Side-chain recognition between a minibinder and PyrR

The starting design was a 92-residue minibinder that laid two helices against the bifunctional protein PyrR from Actinomycetes. All structures and outcomes described here were computed, not measured.

Target sequence: MMARAVLSQADISRALTRISHEILESNRGSSDLVILGIPTRGVILARRIAETIARIEPDAAPPQAGALDVTMYRDDLTRTRTRTPQPTELPPGGIDGKTVVLVDDVLYSGRTIRAAFDALSDLGRARAVRLAVLVDRGHREFPIRADFVGKNLPSSTRERINVCLSEVDGEDAVTIDDAAPADAAATEGGEA

Starting binder sequence: HGEKVELTEEQEQFIKSFISFVKLLFRRGPPTERQLRIIRRYARYLLREFGPKVADRATREFKREARKEPNPYARKGLLIAARILKEEARKQ

Predicted complex (target, then binder):
């Protein structure tokens, strides 16, 4: 067994704190800020970021974390099993005129983020959309860059990056294993 | 009253999520063609994964929600989603 840890719990905590400060600095505060996570782990990260922002600016109204399911917005030729969609949850007032920060755990091909843009365009007119990811592993298939990155983690396409968060996995960690997956099993975001 | 379909937690959550999503899409006006395709994907997923009895229950839930919905765009959207569910079920 050769899963190697690349981020500990403390590393993840520091990355999310830094991302939270960067978001606030680029947005000049939190008043028009909406944090939307892409299920499942992106929602957890979005909630943690929103809580951290609230701690950084306790006298301001805290940003609300929500969820943006993109399952049905993926390319229509997903002929294998489609994962079960999760609820999309927007703050009161929606996204119109807001700065939306999309949150995902791993940025890989960019296909998930492309789907997220389509989903957002159906839900309102954000003033701006920013992207935060815990891990950018490269291997882009679209010209998409994250605005806030926890860790740049170059990896081969044969490696699997696993983001574990205590809320769903029992622990916080980012690990890499040398899983040479069958072609049907290899996907963005690691193994579930 | 015939046979009542008991929903699993997953099925109930999916139907609530689908209804909520349709309300979000239709708050501002009629849907675009892309939005209708997305609603049809939800309907196809429901039929494929949960079967026609759950889809029939979902159709009734959409109609019930529409009767309660004060926003006229969202109300019409819920009825459109119910119609799409029935259309997709007939293709089975």
């Amino acid at each position: 067994m050769m899963a190697r840890a690349v981020l500990s719990q403390a590393d993840i905590s520091r990355a999310l704190t830094r991302i939270s400060h960067e978001i606030l600095e680029s947005n000049r505060g939190s008043s028009d800020l909406v944090i939307l996570g892409i299920p499942t782990r992106g929602v957890i990260l979005a909630r943690r970021i929103a809580e951290t922002i609230a701690r950084i600016e306790p006298d301001a109204a805290p940003p609300q974390a929500g969820a943006l399911d993109v399952t049905m917005y993926r390319d229509d030729l997903t002929r294998t099993r489609t994962r079960t969609p999760q609820p999309t949850e927007l703050p009161p007032g929606g996204i119109d005129g807001k700065t939306v920060v999309l949150v995902d755990d791993v940025l890989y091909s960019g296909r998930t983020i492309r789907a997220a843009f389509d989903a957002l365009s159906d839900l309102g007119r954000a003033r701006a959309v920013r992207l935060a990811v815990l891990v950018d592993r490269g291997h882009r298939e679209f010209p998409i860059r994250a605005d806030f990155v926890g860790k740049n983690l170059p990896s081969s396409t044969r490696e699997r990056i696993n983001v574990c968060l205590s809320e769903v996995d029992g622990e916080d960690a980012v690990t890499i294993d040398d899983a040479a997956p069958a072609d049907a099993a290899a996907t963005e975001g690691g193994e579930a | 009253h015939g046979e009542k379909v008991e929903l699993t937690e997953e099925q109930e959550q999916f139907i609530k999520s689908f209804i909520s999503f349709v309300k979000l899409l239709f708050r501002r006006g009629p849907p675009t063609e892309r939005q209708l395709r997305i609603i049809r994907r939800y309907a196809r997923y429901l039929l494929r994964e949960f079967g026609p009895k759950v889809a029939d229950r979902a159709t009734r839930e959409f109609k019930r929600e529409a009767r309660k919905e004060p926003n006229p765009y969202a109300r019409k959207g819920l009825l459109i989603a119910a119609r799409i569910l029935k259309e997709e079920a007939r293709k089975q």

Binder helix 1 followed a target loop, with E10 against target T84, F14 against P85 and L24 against T88 and L90, while F21 reached target Y73. Helix 2 gathered I38, R41, Y42 and Y45 around target M72, and presented R34 and Q35 to an acidic patch formed by target D118 and D122. Each mutant was compared with the reference, the best design up to that point.

1. Q13H+Q35E+Y45L. Binder Q13 had grazed target Q86 and P87, Q35 had hydrogen-bonded to the backbone of target D122, and Y45 had rested on target M72 and P85. The mutant came out behind in the prediction. H13 gained a hydrogen bond to target Q86, but E35 scarcely reached D122, L45 exchanged P85 for T82, and binder R34 lost its salt bridge to D118. A carboxylate beside the acidic patch may have been repelled.

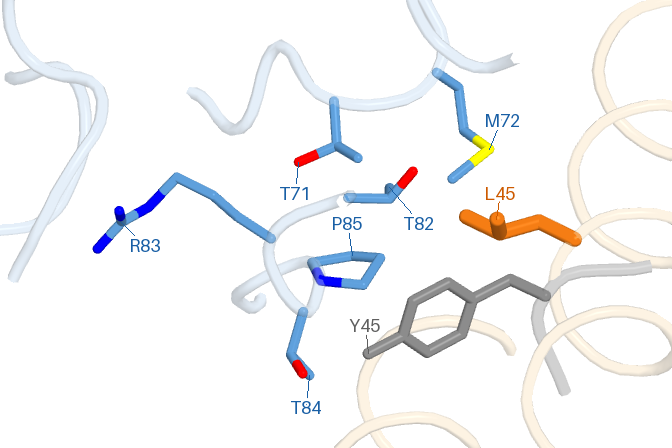
Y45L near target M72, T82 and P85, with the old side chain in gray, the new one in orange and target residues in blue. In every panel, a dashed line is a polar contact in that particular model; the text goes by what most predictions agree on, which may be fewer bonds.

2. S20L+R41Y. Binder S20 had brushed target T88, while R41 had lain against target M72 and hydrogen-bonded to the backbone of M72 and R74. The prediction put this pair behind the reference. The binder shifted, with L20 meeting target L90 and P92, Y41 meeting M72 and P85, and E10 losing its hydrogen bond to T84. The added nonpolar contact apparently did not repay the lost hydrogen bonds.

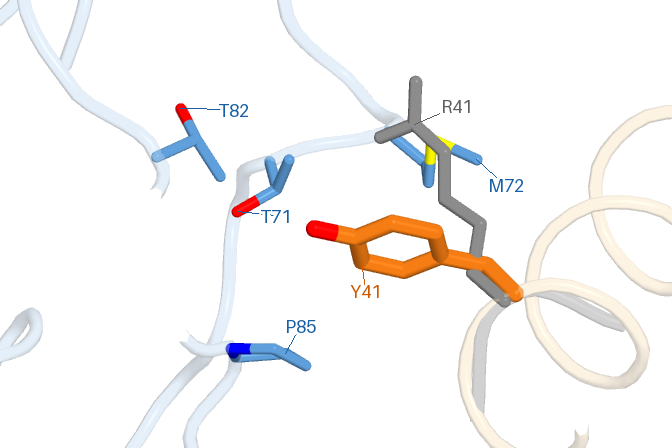
R41Y near target M72 and P85, with the old binder laid onto the new pose.

3. L24R+R41A. Binder L24 had sat against target T88 and L90, and R41 had bonded to the target backbone at M72 and R74. This mutant also fell behind. In a shifted pose, R24 hydrogen-bonded to the backbone of target L90 and P91, while A41 kept only nonpolar contact with M72. Alanine cannot replace arginine's hydrogen-bond donors, a plausible cost, although either substitution could have been responsible.

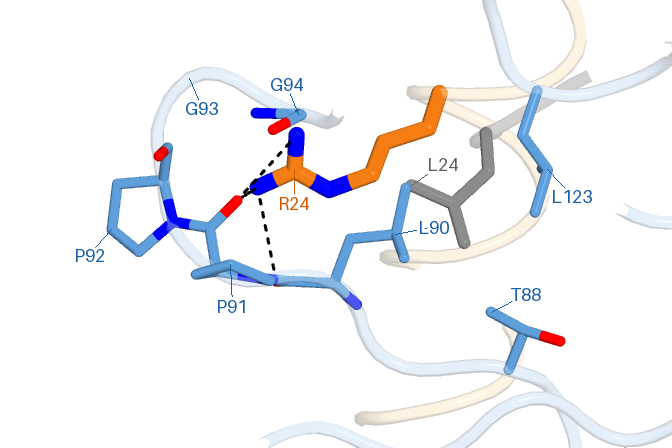
L24R beside target T88, L90, P91 and L123.

4. L24I+R34M. Binder L24 had touched target T88 and L90, while R34 had formed salt bridges with target D118 and D122 and a hydrogen bond with S121. The reference stayed ahead in the prediction. I24 preserved leucine's partners, whereas M34 hardly reached D122. The loss of polar pairing at the acidic patch was therefore the likelier cause.

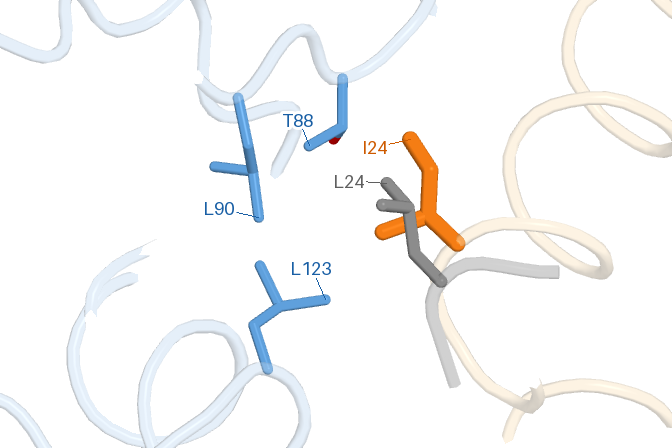
L24I among target T88, L90 and L123.

5. L24P+R28K. Binder L24 had leaned on target T88 and L90, and R28, in the loop after helix 1, had skimmed target D96 and L123 to R125. The mutant came out behind. K28 formed a salt bridge with D96, but P24 gave up leucine's partners for target L123. Proline lacks a backbone amide hydrogen and may have disturbed the helix.

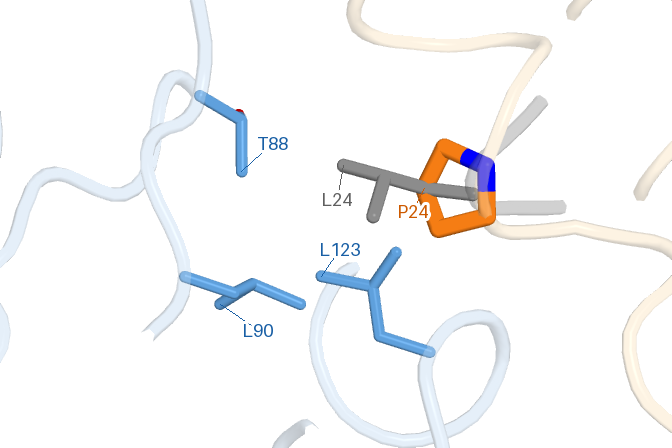
L24P with target T88, L90 and L123.

6. F14V+L25D+R34N. Binder F14 had covered target P85, L25 had lain against target D122, and R34 had paired with both acids of the patch. The prediction placed this mutant far behind. No reliable pose emerged, so new contacts could not be assigned. Removing a positive charge and adding a negative one near the patch probably hurt, as may the smaller side chain at position 14.

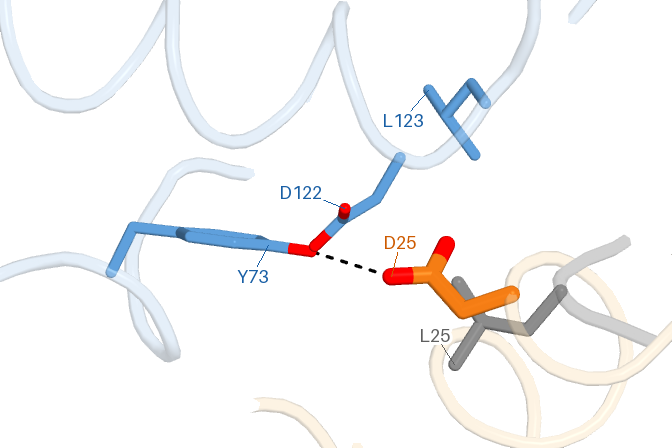
L25D with target Y73, D122 and L123.

7. Q13L+R28K. Both binder residues had made only glancing contacts, Q13 with target Q86 and P87, and R28 with target D96 and L123 to R125. This mutant came out ahead in the prediction and became the reference. L13 settled against target T84 and P87, and K28 again formed a salt bridge with D96. Either could have helped, and the result suggested that proline had been the liability in mutant 5.

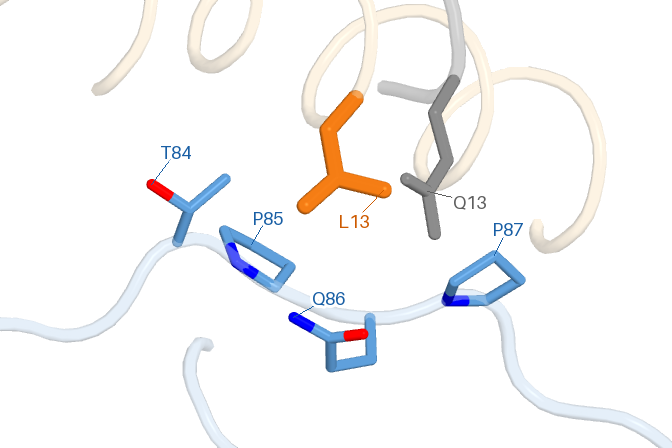
Q13L alongside target T84, P85, Q86 and P87.

8. L13I+Q35N. Binder L13 had rested on target T84 and P87, and Q35 had hydrogen-bonded to the backbone of target D122. Conservative as both substitutions were, the mutant fell far behind. I13 made no lasting target contact, and N35 only grazed D122. Asparagine, one methylene shorter than glutamine, probably could not span the gap, while isoleucine's earlier branching may have fitted the loop poorly.

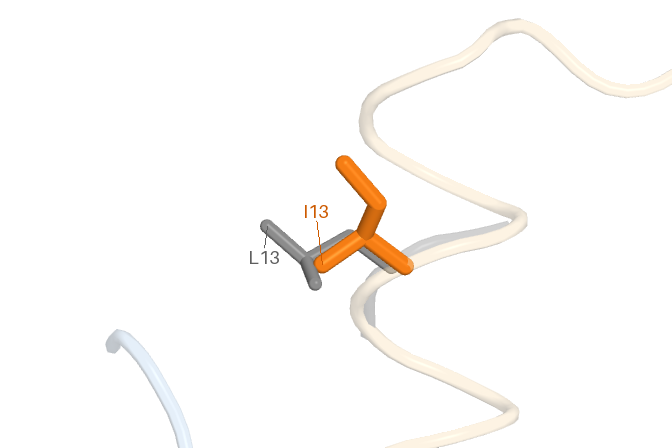
L13I, with the old binder laid onto the new pose and no target residue close enough to be drawn.

9. L13Q+Y42N. Binder L13 had touched target T84 and P87, and Y42 had lain across target M72 and P85. The prediction was about level, and the reference was kept. Q13 barely reached the loop, while N42 hydrogen-bonded to the M72 backbone. As the pose shifted, binder S17 bonded to target D69, and binder F18 and F21 met M72, perhaps offsetting hydrogen bonds lost at target T84 and P85.

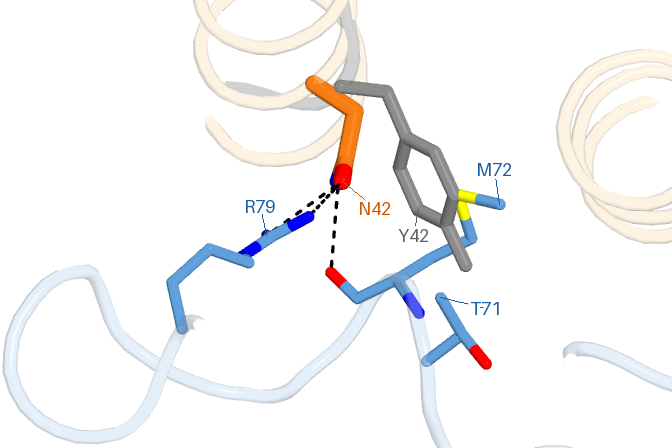
Y42N near target T71, M72 and R79, with the old binder laid onto the new pose.

10. L13Q+K16E+P31A. Binder L13 had contacted target T84 and P87, whereas K16 and P31 had no consistent partner. The mutant moved ahead in the prediction, and all three substitutions were carried forward. The restored Q13 hydrogen-bonded to the backbone of target T84 and P85, and binder Q35 regained close contact with D122. E16 and A31 remained off the target, so the contacts did not explain any part they played.

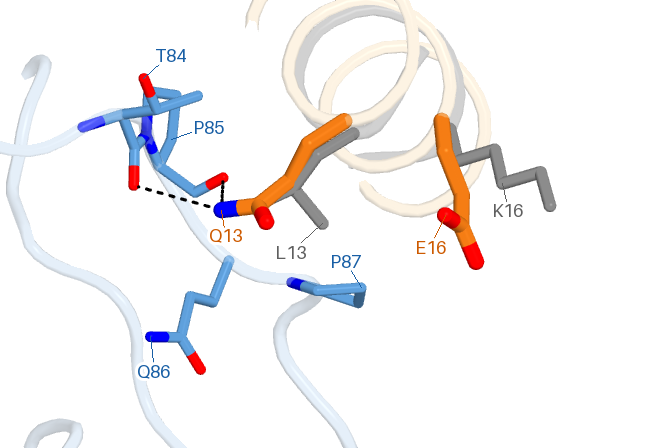
L13Q and K16E with the target loop from T84 to P87.

11. S17A+R34H. Binder S17 had lain along target P85 to P87, hydrogen-bonding to the P85 backbone, and R34 had engaged target D118, S121 and D122. This pair came out ahead and became the reference. A17 kept the loop contacts without the hydrogen bond. H34 hydrogen-bonded to D118 and D122 and also rested against target Y73. Its ring may have suited the site by combining polar bonding with aromatic contact, although its effect was not separated from that of A17.

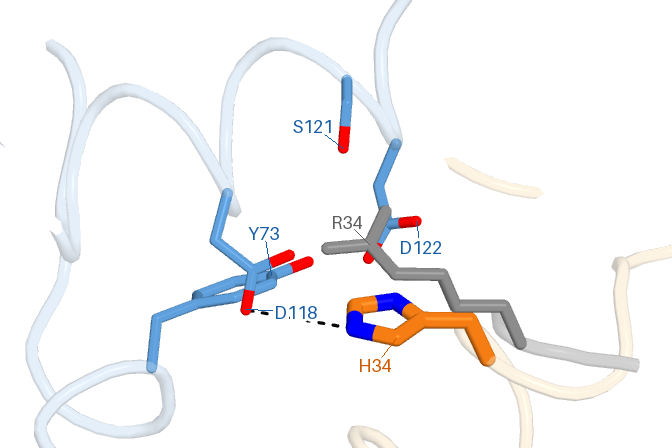
R34H among target Y73, D118, S121 and D122.

12. I38L+R41M. Binder I38 had pressed on target Y73, and R41 had bonded to the backbone of target M72 and R74. The mutant finished far behind in the prediction. L38 touched Y73 and D122, but binder H34 lost its contact with Y73, and M41 met M72 without hydrogen bonds. As in mutants 2 and 3, losing arginine's backbone bonds was a likely cost, though none tested it alone.

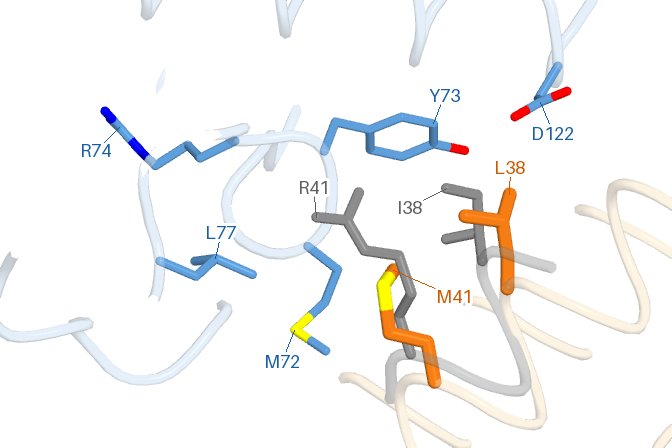
R41M and I38L near target M72, Y73, R74 and D122.

13. A17Q+H34D+I38K. Binder A17 had fitted against target P85 to P87, H34 had bonded to the acidic patch, and both H34 and I38 had touched target Y73. The prediction left this mutant far behind, with no dependable pose. An acid facing acids, a charge in a nonpolar site and added bulk against the loop were all plausible causes.

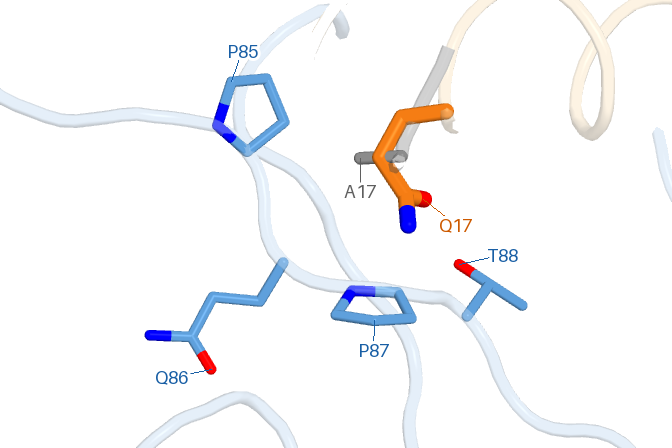
A17Q with target P85, Q86, P87 and T88.

14. R27H+Q35K. Binder R27 and Q35 had hydrogen-bonded to the target backbone at L123 and D122, respectively. The mutant trailed the reference. H27 had no persistent target contact, and K35 lay against D122 without a hydrogen bond or salt bridge. Positive charge near the patch was apparently no substitute for well-placed backbone bonds.

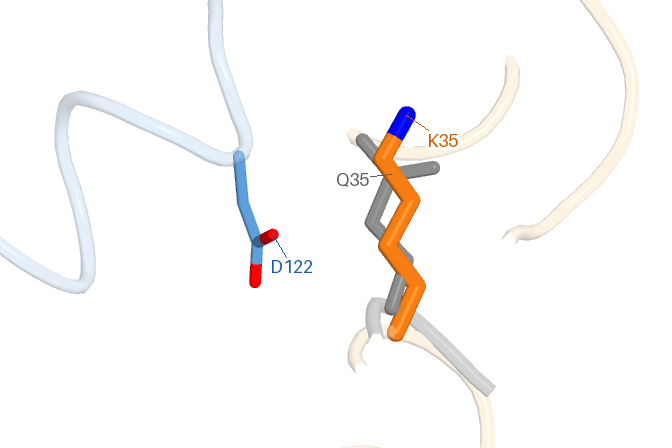
Q35K beside target D122.

15. Q13L+Y42I. Binder Q13 had rested on target T84, and Y42 on target M72 and P85. This mutant came out far behind in the prediction. L13 still touched T84, but I42 kept only M72, and binder E10 and F14 both lost contact with T84. Leucine had been acceptable in mutant 7, and tyrosine dispensable in mutant 9, so the likelier problem was isoleucine, or this combination, loosening the hold on the loop without enough compensation.

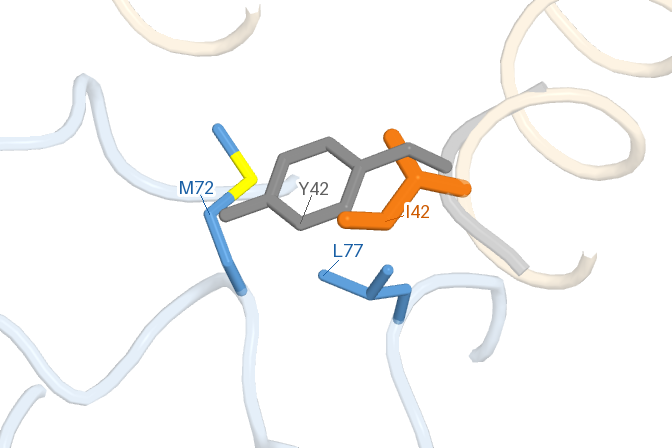
Y42I near target M72 and L77, with the old binder laid onto the new pose.

The best design was mutant 11, which carried K16E+S17A+R28K+P31A+R34H relative to the start, position 13 having returned to glutamine. It came out far ahead of the starting design in the prediction, with a confidently modelled interface.

Final binder sequence: HGEKVELTEEQEQFIEAFISFVKLLFRKGPATEHQLRIIRRYARYLLREFGPKVADRATREFKREARKEPNPYARKGLLIAARILKEEARKQ

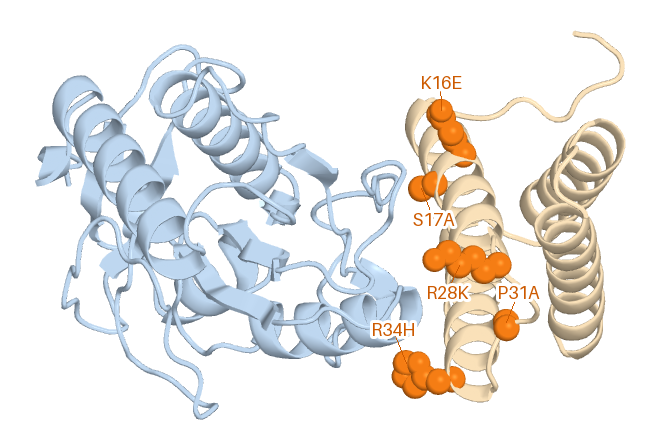
The whole final complex, with the target in pale blue, the binder in pale orange and side chains that differ from the start as orange spheres.

Because the substitutions came in groups, preferences at single positions remained inferences. Along the target loop from T84 to L90, the predictions favored a binder with a hydrogen-bonding E10, an aromatic F14, a small residue at 17 and a nonpolar, helix-compatible L24. Around target M72 and Y73, they favored nonpolar and aromatic cover from binder F21, I38, Y42 and Y45, with R41 bonding to the target backbone, although asparagine at 42 was tolerated in a shifted pose. Elsewhere they favored binder K28 paired with target D96, H34 joining the acidic patch to target Y73, and the long donors R27 and Q35 reaching the target backbone at L123 and D122. They disfavored designs with acids at binder positions 25, 34 or 35, proline at 24, isoleucine at 42, or replacements that gave up the backbone hydrogen bonds of R27, Q35 or R41.